Mutating a minibinder against nitrogen regulatory protein P-II

The target was nitrogen regulatory protein P-II from Gammaproteobacteria.

Target sequence: MKLITALLHHVRVTAVIDALNDAGYRNLNLQDVKGTLKPLGDFELTYSSEARLVISEVQLSLPCEDSDVESITRIIREAGRIGNDVCGWVYVSAIEQALPIGGS

Starting binder sequence: MTKDEVEDLAGAVIDKQTDEITYRLLDIIPDPNVPGGFLAVLMVFDKEAKTMEPKSFNPEELIALN

Predicted complex (target, then binder):
């Protein structure tokens, strides 16, 4: 079992959620975060003391079967895209144990 | 023009950046002067002017920057 974690530009979050829901992946968690989406260039770092180098991101996460990893990551990377440059990240990690709260 | 289309125009502007001017998308917001319209808010980094400023762009301005 895997945990998919995506850091997305907030403007794309609805498109990503809709694409995941349409494909049947509906157990999603969202968290508002701040980040740079990609490594800052040398010029941008010259102004790093100014308050505007970070932007609003959404951290999206969902558990999945190992066989679903390729489909989920493809959906997220396609729907979360803005232009051709790096604009976020998808991480895949192992879940050692997942225990429901309730549902007994 | 839809929000998604304005987002795509903003992406195209970001792709056209040079060594002298770069852009980062901050937000897509409703245009207060155009019902159903949207603006892209970009952080503009200008090396020659040594500035970092947020600016709002309508779709026509985004097209002109491409």
């Amino acid at each position: 079992m895997k945990l998919i974690t995506a850091l997305l530009h907030h403007v794309r979050v609805t498109a990503v959620i809709d694409a995941l829901n349409d494909a049947g992946y509906r157990n999603l968690n969202l968290q508002d975060v701040k980040g740079t989406l990609k490594p800052l260039g040398d010029f941008e770092l010259t102004y790093s003391s100014e308050a505007r180098l970070v932007i609003s991101e959404v951290q999206l996460s969902l558990p999945c079967e190992d066989s679903d990893v390729e489909s989920i990551t493809r959906i997220i990377r396609e729907a979360g895209r803005i232009g051709n440059d790096v604009c976020g990240w998808v991480y895949v990690s192992a879940i050692e144990q997942a225990l429901p709260i309730g549902g007994s | 023009m839809t929000k998604d289309e304005v987002e795509d125009l903003a992406g195209a502007v970001i792709d056209k950046q040079t060594d002298e001017i770069t852009y980062r998308l901050l937000d897509i917001i409703p245009d207060p002067n155009v019902p159903g319209g949207f603006l892209a808010v970009l952080m503009v980094f200008d090396k020659e002017a040594k500035t970092m400023e947020p600016k709002s762009f309508n779709p026509e301005e985004l097209i002109a920057l491409n």

All structures and rankings here were computed predictions of the interface, and none was tested by experiment.

The first step put aspartate in place of Pro54, on the binder's third strand. It ranked about level with the starting design, which remained the reference, meaning the best design so far and the basis for the next mutation. The proline had only grazed the target's Arg52, and the aspartate found no steady partner. Elsewhere, the binder gained hydrogen bonds to the target backbone and lost some packing against the target's Val11.

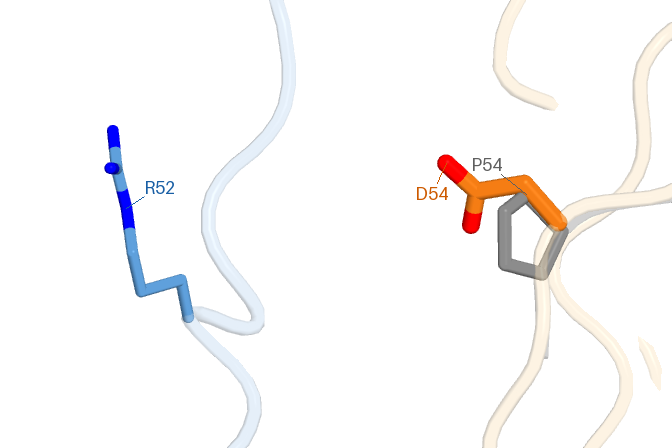
Aspartate (orange) in place of Pro54 (gray), with the target's Arg52 in blue. Only one of the repeated predictions is pictured each time, with dashes for its possible hydrogen bonds; only those that persist from model to model count as bonds in the text.

Leucine in place of Met52, on the same strand, also left the ranking about where it was. The methionine had rested against the target's Tyr47, Arg52 and Leu53. Leucine, similarly hydrophobic, kept the first two and added a backbone hydrogen bond to Arg52, while some other binder contacts slipped away. Methionine stayed in the reference.

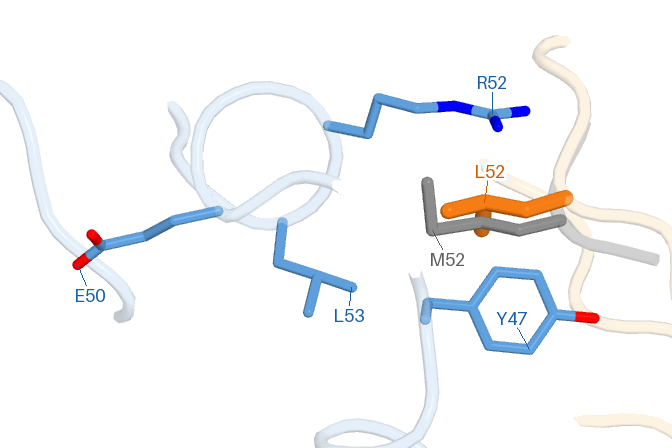
Leucine in place of Met52, with the target's Tyr47, Glu50, Arg52 and Leu53.

With leucine in place of Asp15, in the binder's first helix, the design ranked lower and was set aside. The aspartate had nestled against Gly83 and Asn84 in a target loop, hydrogen bonding to both the backbone and side chain of Asn84. The leucine variant could not be placed with confidence, so its contacts were unknown, but a hydrocarbon side chain could not have supplied those bonds.

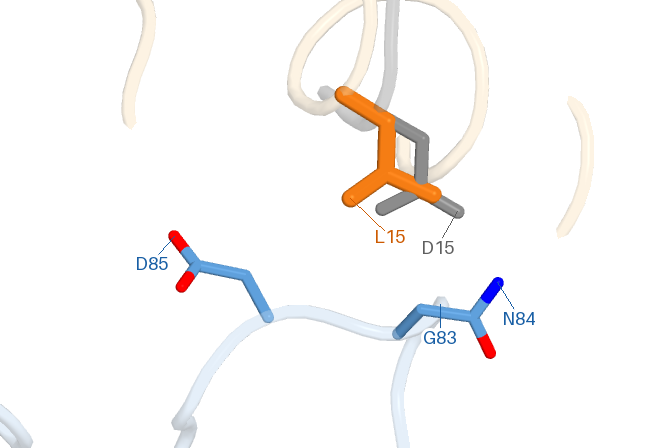
Leucine in place of Asp15, with the target's Gly83, Asn84 and Asp85.

Histidine in place of Lys47, in a binder loop, made no real difference to the score and was not kept. Both side chains lay against the target's Phe43, suggesting that this contact did not depend on lysine's positive charge.

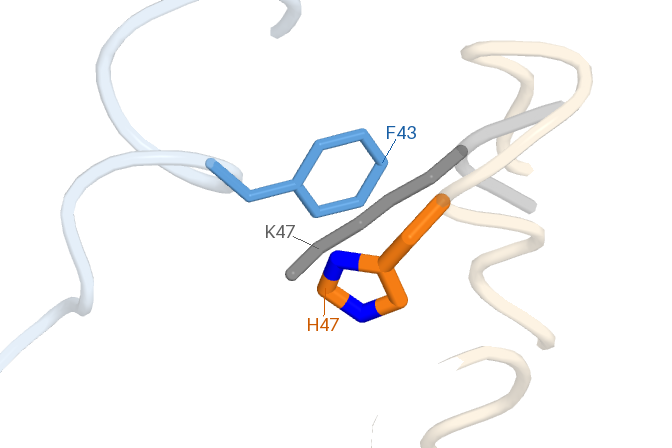
Histidine in place of Lys47, with the target's Phe43.

Next came serine in place of Thr51, on the third strand, which ranked higher and became the reference. The mutation removed a methyl group and preserved the hydroxyl. Both residues merely brushed the target's Phe43 and Tyr47, so the contacts did not explain the gain.

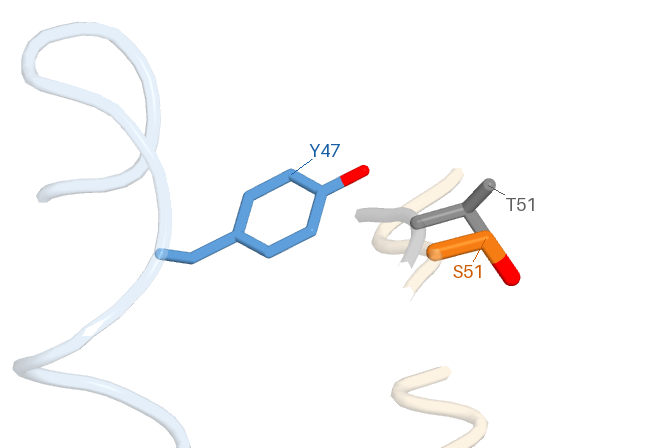
Serine in place of Thr51, with the target's Tyr47.

Phenylalanine in place of Leu25, on the first strand, was inferior by the score, and leucine stayed. The leucine had made a backbone hydrogen bond to the target's His9 and packed against His9 and Ile82. Phenylalanine did all this and reached the target's Val11 too, but the binder's Asp27 lost its packing against the target's His10. The larger ring may have disturbed how the strand sat.

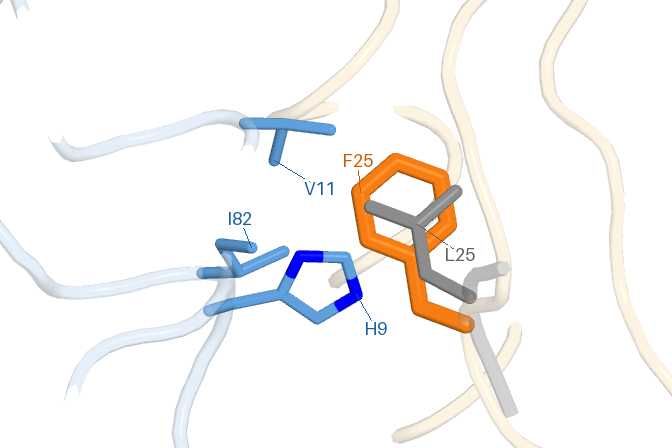
Phenylalanine in place of Leu25, with the target's His9, Val11 and Ile82.

Arginine in place of Thr22, also on the first strand, ranked alongside the reference without replacing it. The threonine had no lasting target contact, whereas arginine reached the target's Phe43 and formed a salt bridge with Glu44. Meanwhile the binder's Arg24 lost its own bridge to Glu44 and moved away from the target's Lys38. One arginine seemed to have taken over the other's partner.

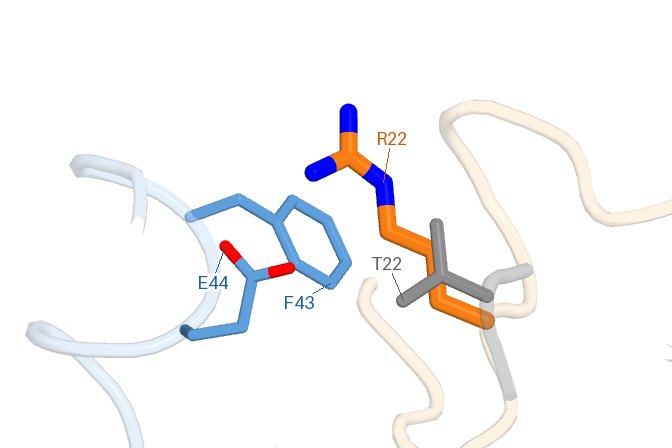
Arginine in place of Thr22, with the target's Phe43 and Glu44.

In the first helix, leucine in place of Asp4 scored much like the reference and was not adopted. Aspartate had skimmed the target's Arg12, and leucine only skimmed Arg12 and Ala15, probably burying little of its hydrophobic surface. The binder's Arg24 again let go of the target's Lys38 and Glu44, at no evident cost.

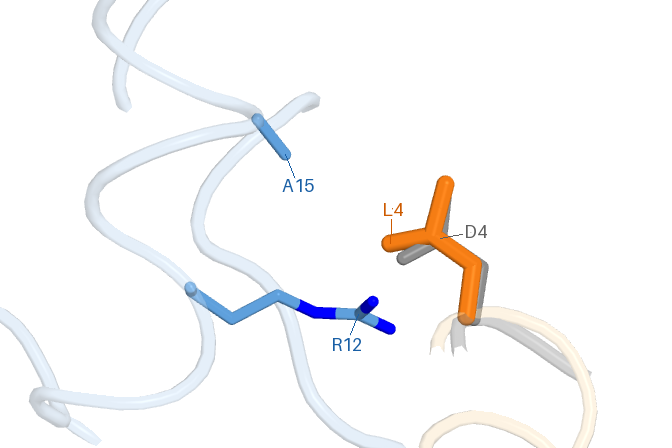
Leucine in place of Asp4, with the target's Arg12 and Ala15.

Leucine in place of Lys47 left the ranking essentially unchanged, so the loop kept its lysine. Like lysine and histidine, leucine leaned on the target's Phe43. That ring appeared to accept quite different neighbors, provided they offered some surface to pack against.

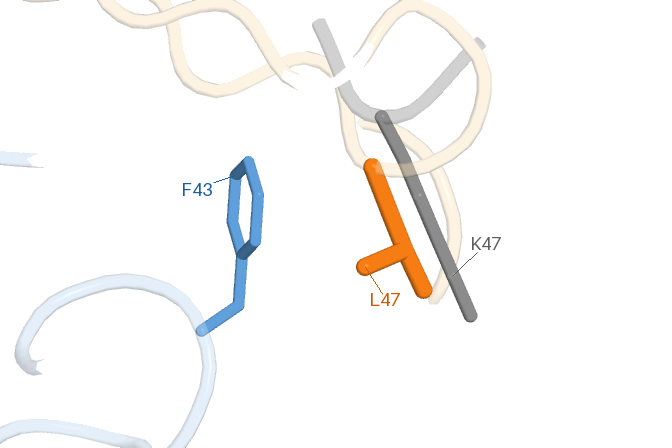
Leucine in place of Lys47, with the target's Phe43.

Threonine in place of Asp15 ranked lower and was dropped. From the first helix it hydrogen bonded to the backbone of the target's Asn84 and Asp85, but it lacked aspartate's packing against Gly83 and Asn84 and its bond to the Asn84 side chain. The binder's Ile28 also came away from the target's Val11, and its Lys50 lost a backbone bond to the target's Tyr47. Taken with the leucine result, this suggested that the target loop favored aspartate's particular shape and hydrogen bonding.

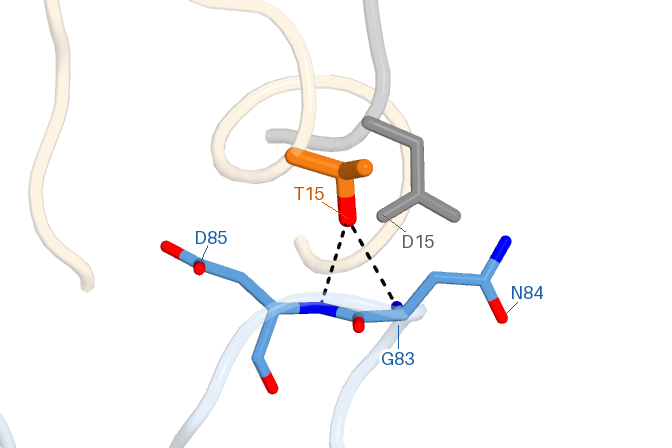
Threonine in place of Asp15, with the target's Gly83, Asn84 and Asp85.

Alanine in place of Met52 was superior by the score and joined Ser51 in the reference. Just before this step, the methionine had packed against the target's Tyr47 and Ala51, and alanine retained only Tyr47. The contacts offered no clear reason for the gain. Since leucine had been neutral here earlier, the third strand may have settled more easily with much less bulk.

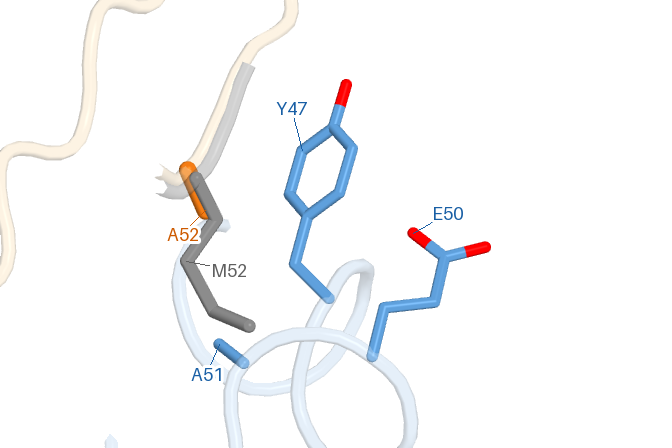
Alanine in place of Met52, with the target's Tyr47, Glu50 and Ala51.

Nearby, tryptophan in place of Lys50 roughly tied with the reference and was not carried forward. Lysine had lain along the target's Tyr47, while tryptophan packed against Phe43 and made a backbone hydrogen bond to Tyr47. The binder's Phe45 picked up the packing against Tyr47, and a salt bridge to the target's Arg12 passed from the binder's Asp8 to Asp4. Contacts were mostly redistributed.

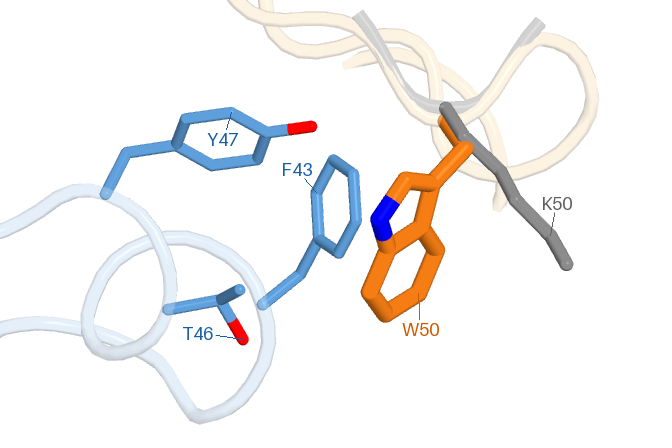
Tryptophan in place of Lys50, with the target's Phe43, Thr46 and Tyr47.

On the first strand, histidine in place of Asp27 ranked lower, leaving the reference as it was. The aspartate had been in only faint contact with the target's His10 and Val11, whereas histidine packed against His10 and hydrogen bonded to it. The binder's Gln17 also gained a bond to the target's Asp85, but its Ala52 lost touch with the target's Tyr47. That loss may have mattered, though the contacts did not settle the question.

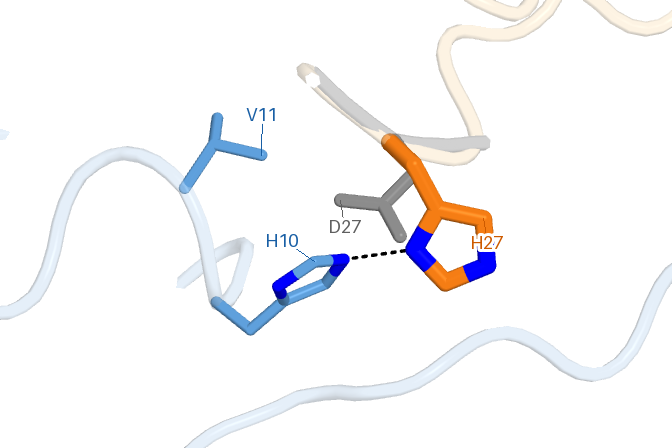
Histidine in place of Asp27, with the target's His10 and Val11.

Valine in place of Arg24, on the same strand, proved inferior by the score and was discarded. Arginine had hydrogen bonded to the backbone of the target's Thr36, while the short, nonpolar valine packed against the target's Leu53 and Ile55. Neither this packing nor a new bond from the binder's Thr22 to the target's Glu44 seemed to make up for arginine's long polar reach.

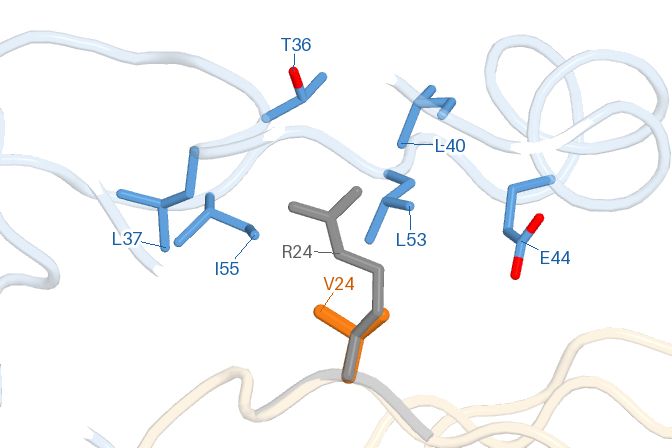
Valine in place of Arg24, with the target's Thr36, Leu37, Leu40, Glu44, Leu53 and Ile55.

With isoleucine in place of Glu7, in the first helix, the design ranked far higher and became the reference. Glutamate had packed against the target's Val11 and Arg12 and formed a salt bridge with the latter. Isoleucine kept that packing and extended it to the target's Ile82, while the binder's Asp4 gained a bridge to Arg12. A nonpolar side chain probably suited the patch formed by Val11 and Ile82 better, with neighboring acids still available to pair with the arginine.

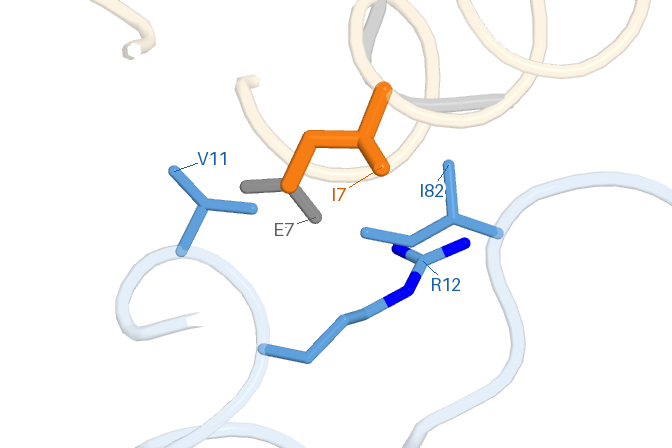
Isoleucine in place of Glu7, with the target's Val11, Arg12 and Ile82.

Further along that helix, tyrosine in place of Ile14 ranked far lower and was rejected. Isoleucine had made only glancing contact with the target's Ile82 and Asp85. Tyrosine pressed against Asp85, and the binder's adjacent Asp15 lost its packing against the target's Gly83 and Asn84, along with its bond to the Asn84 backbone. The bulky ring likely kept that loop away from the aspartate.

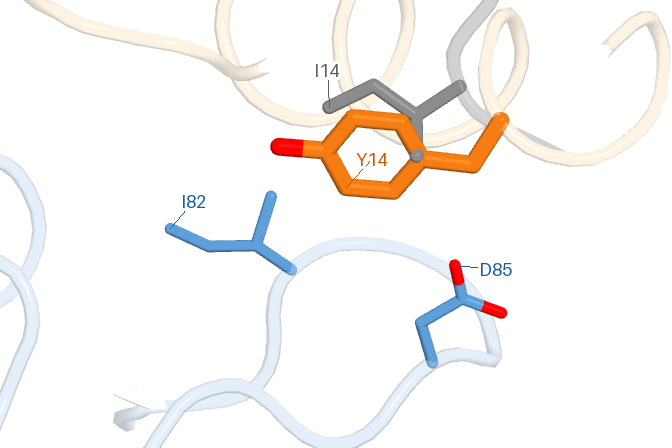
Tyrosine in place of Ile14, with the target's Ile82 and Asp85.

The best design of the series carried isoleucine in place of Glu7, serine in place of Thr51 and alanine in place of Met52. It ranked far higher than the start, and its interface was predicted with confidence.

Its sequence: MTKDEVIDLAGAVIDKQTDEITYRLLDIIPDPNVPGGFLAVLMVFDKEAKSAEPKSFNPEELIALN

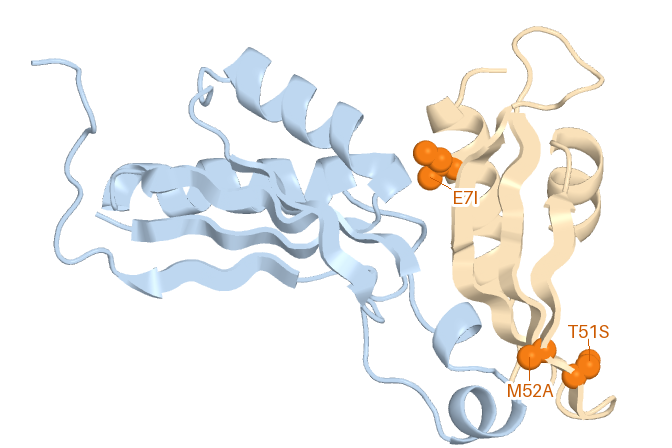
The whole final complex, with the target in pale blue, the binder in pale orange and the side chains that differ from the start as orange spheres.

In the binder's first helix, the predictions favored a hydrophobic isoleucine at position 7 against the target's Val11 and Ile82, flanked by Asp4 and Asp8 pairing with the target's Arg12. They also favored aspartate at position 15 for the target's Gly83 and Asn84. On the first strand, the binder's Leu25 and Leu26 made backbone hydrogen bonds to the target's His9 and His10, its Ile28 covered the target's Val11, and a long, polar arginine was preferred at position 24.

Around the target's Phe43 and Tyr47, the binder's Phe45 provided aromatic packing, positions 47 and 50 tolerated the replacements tried, and small residues ranked best at 51 and 52. The predictions disfavored replacing the binder's Asp15 or Arg24, and putting rings at positions 14, 25 or 27, where each ring added local contact but came with a loss elsewhere in the interface.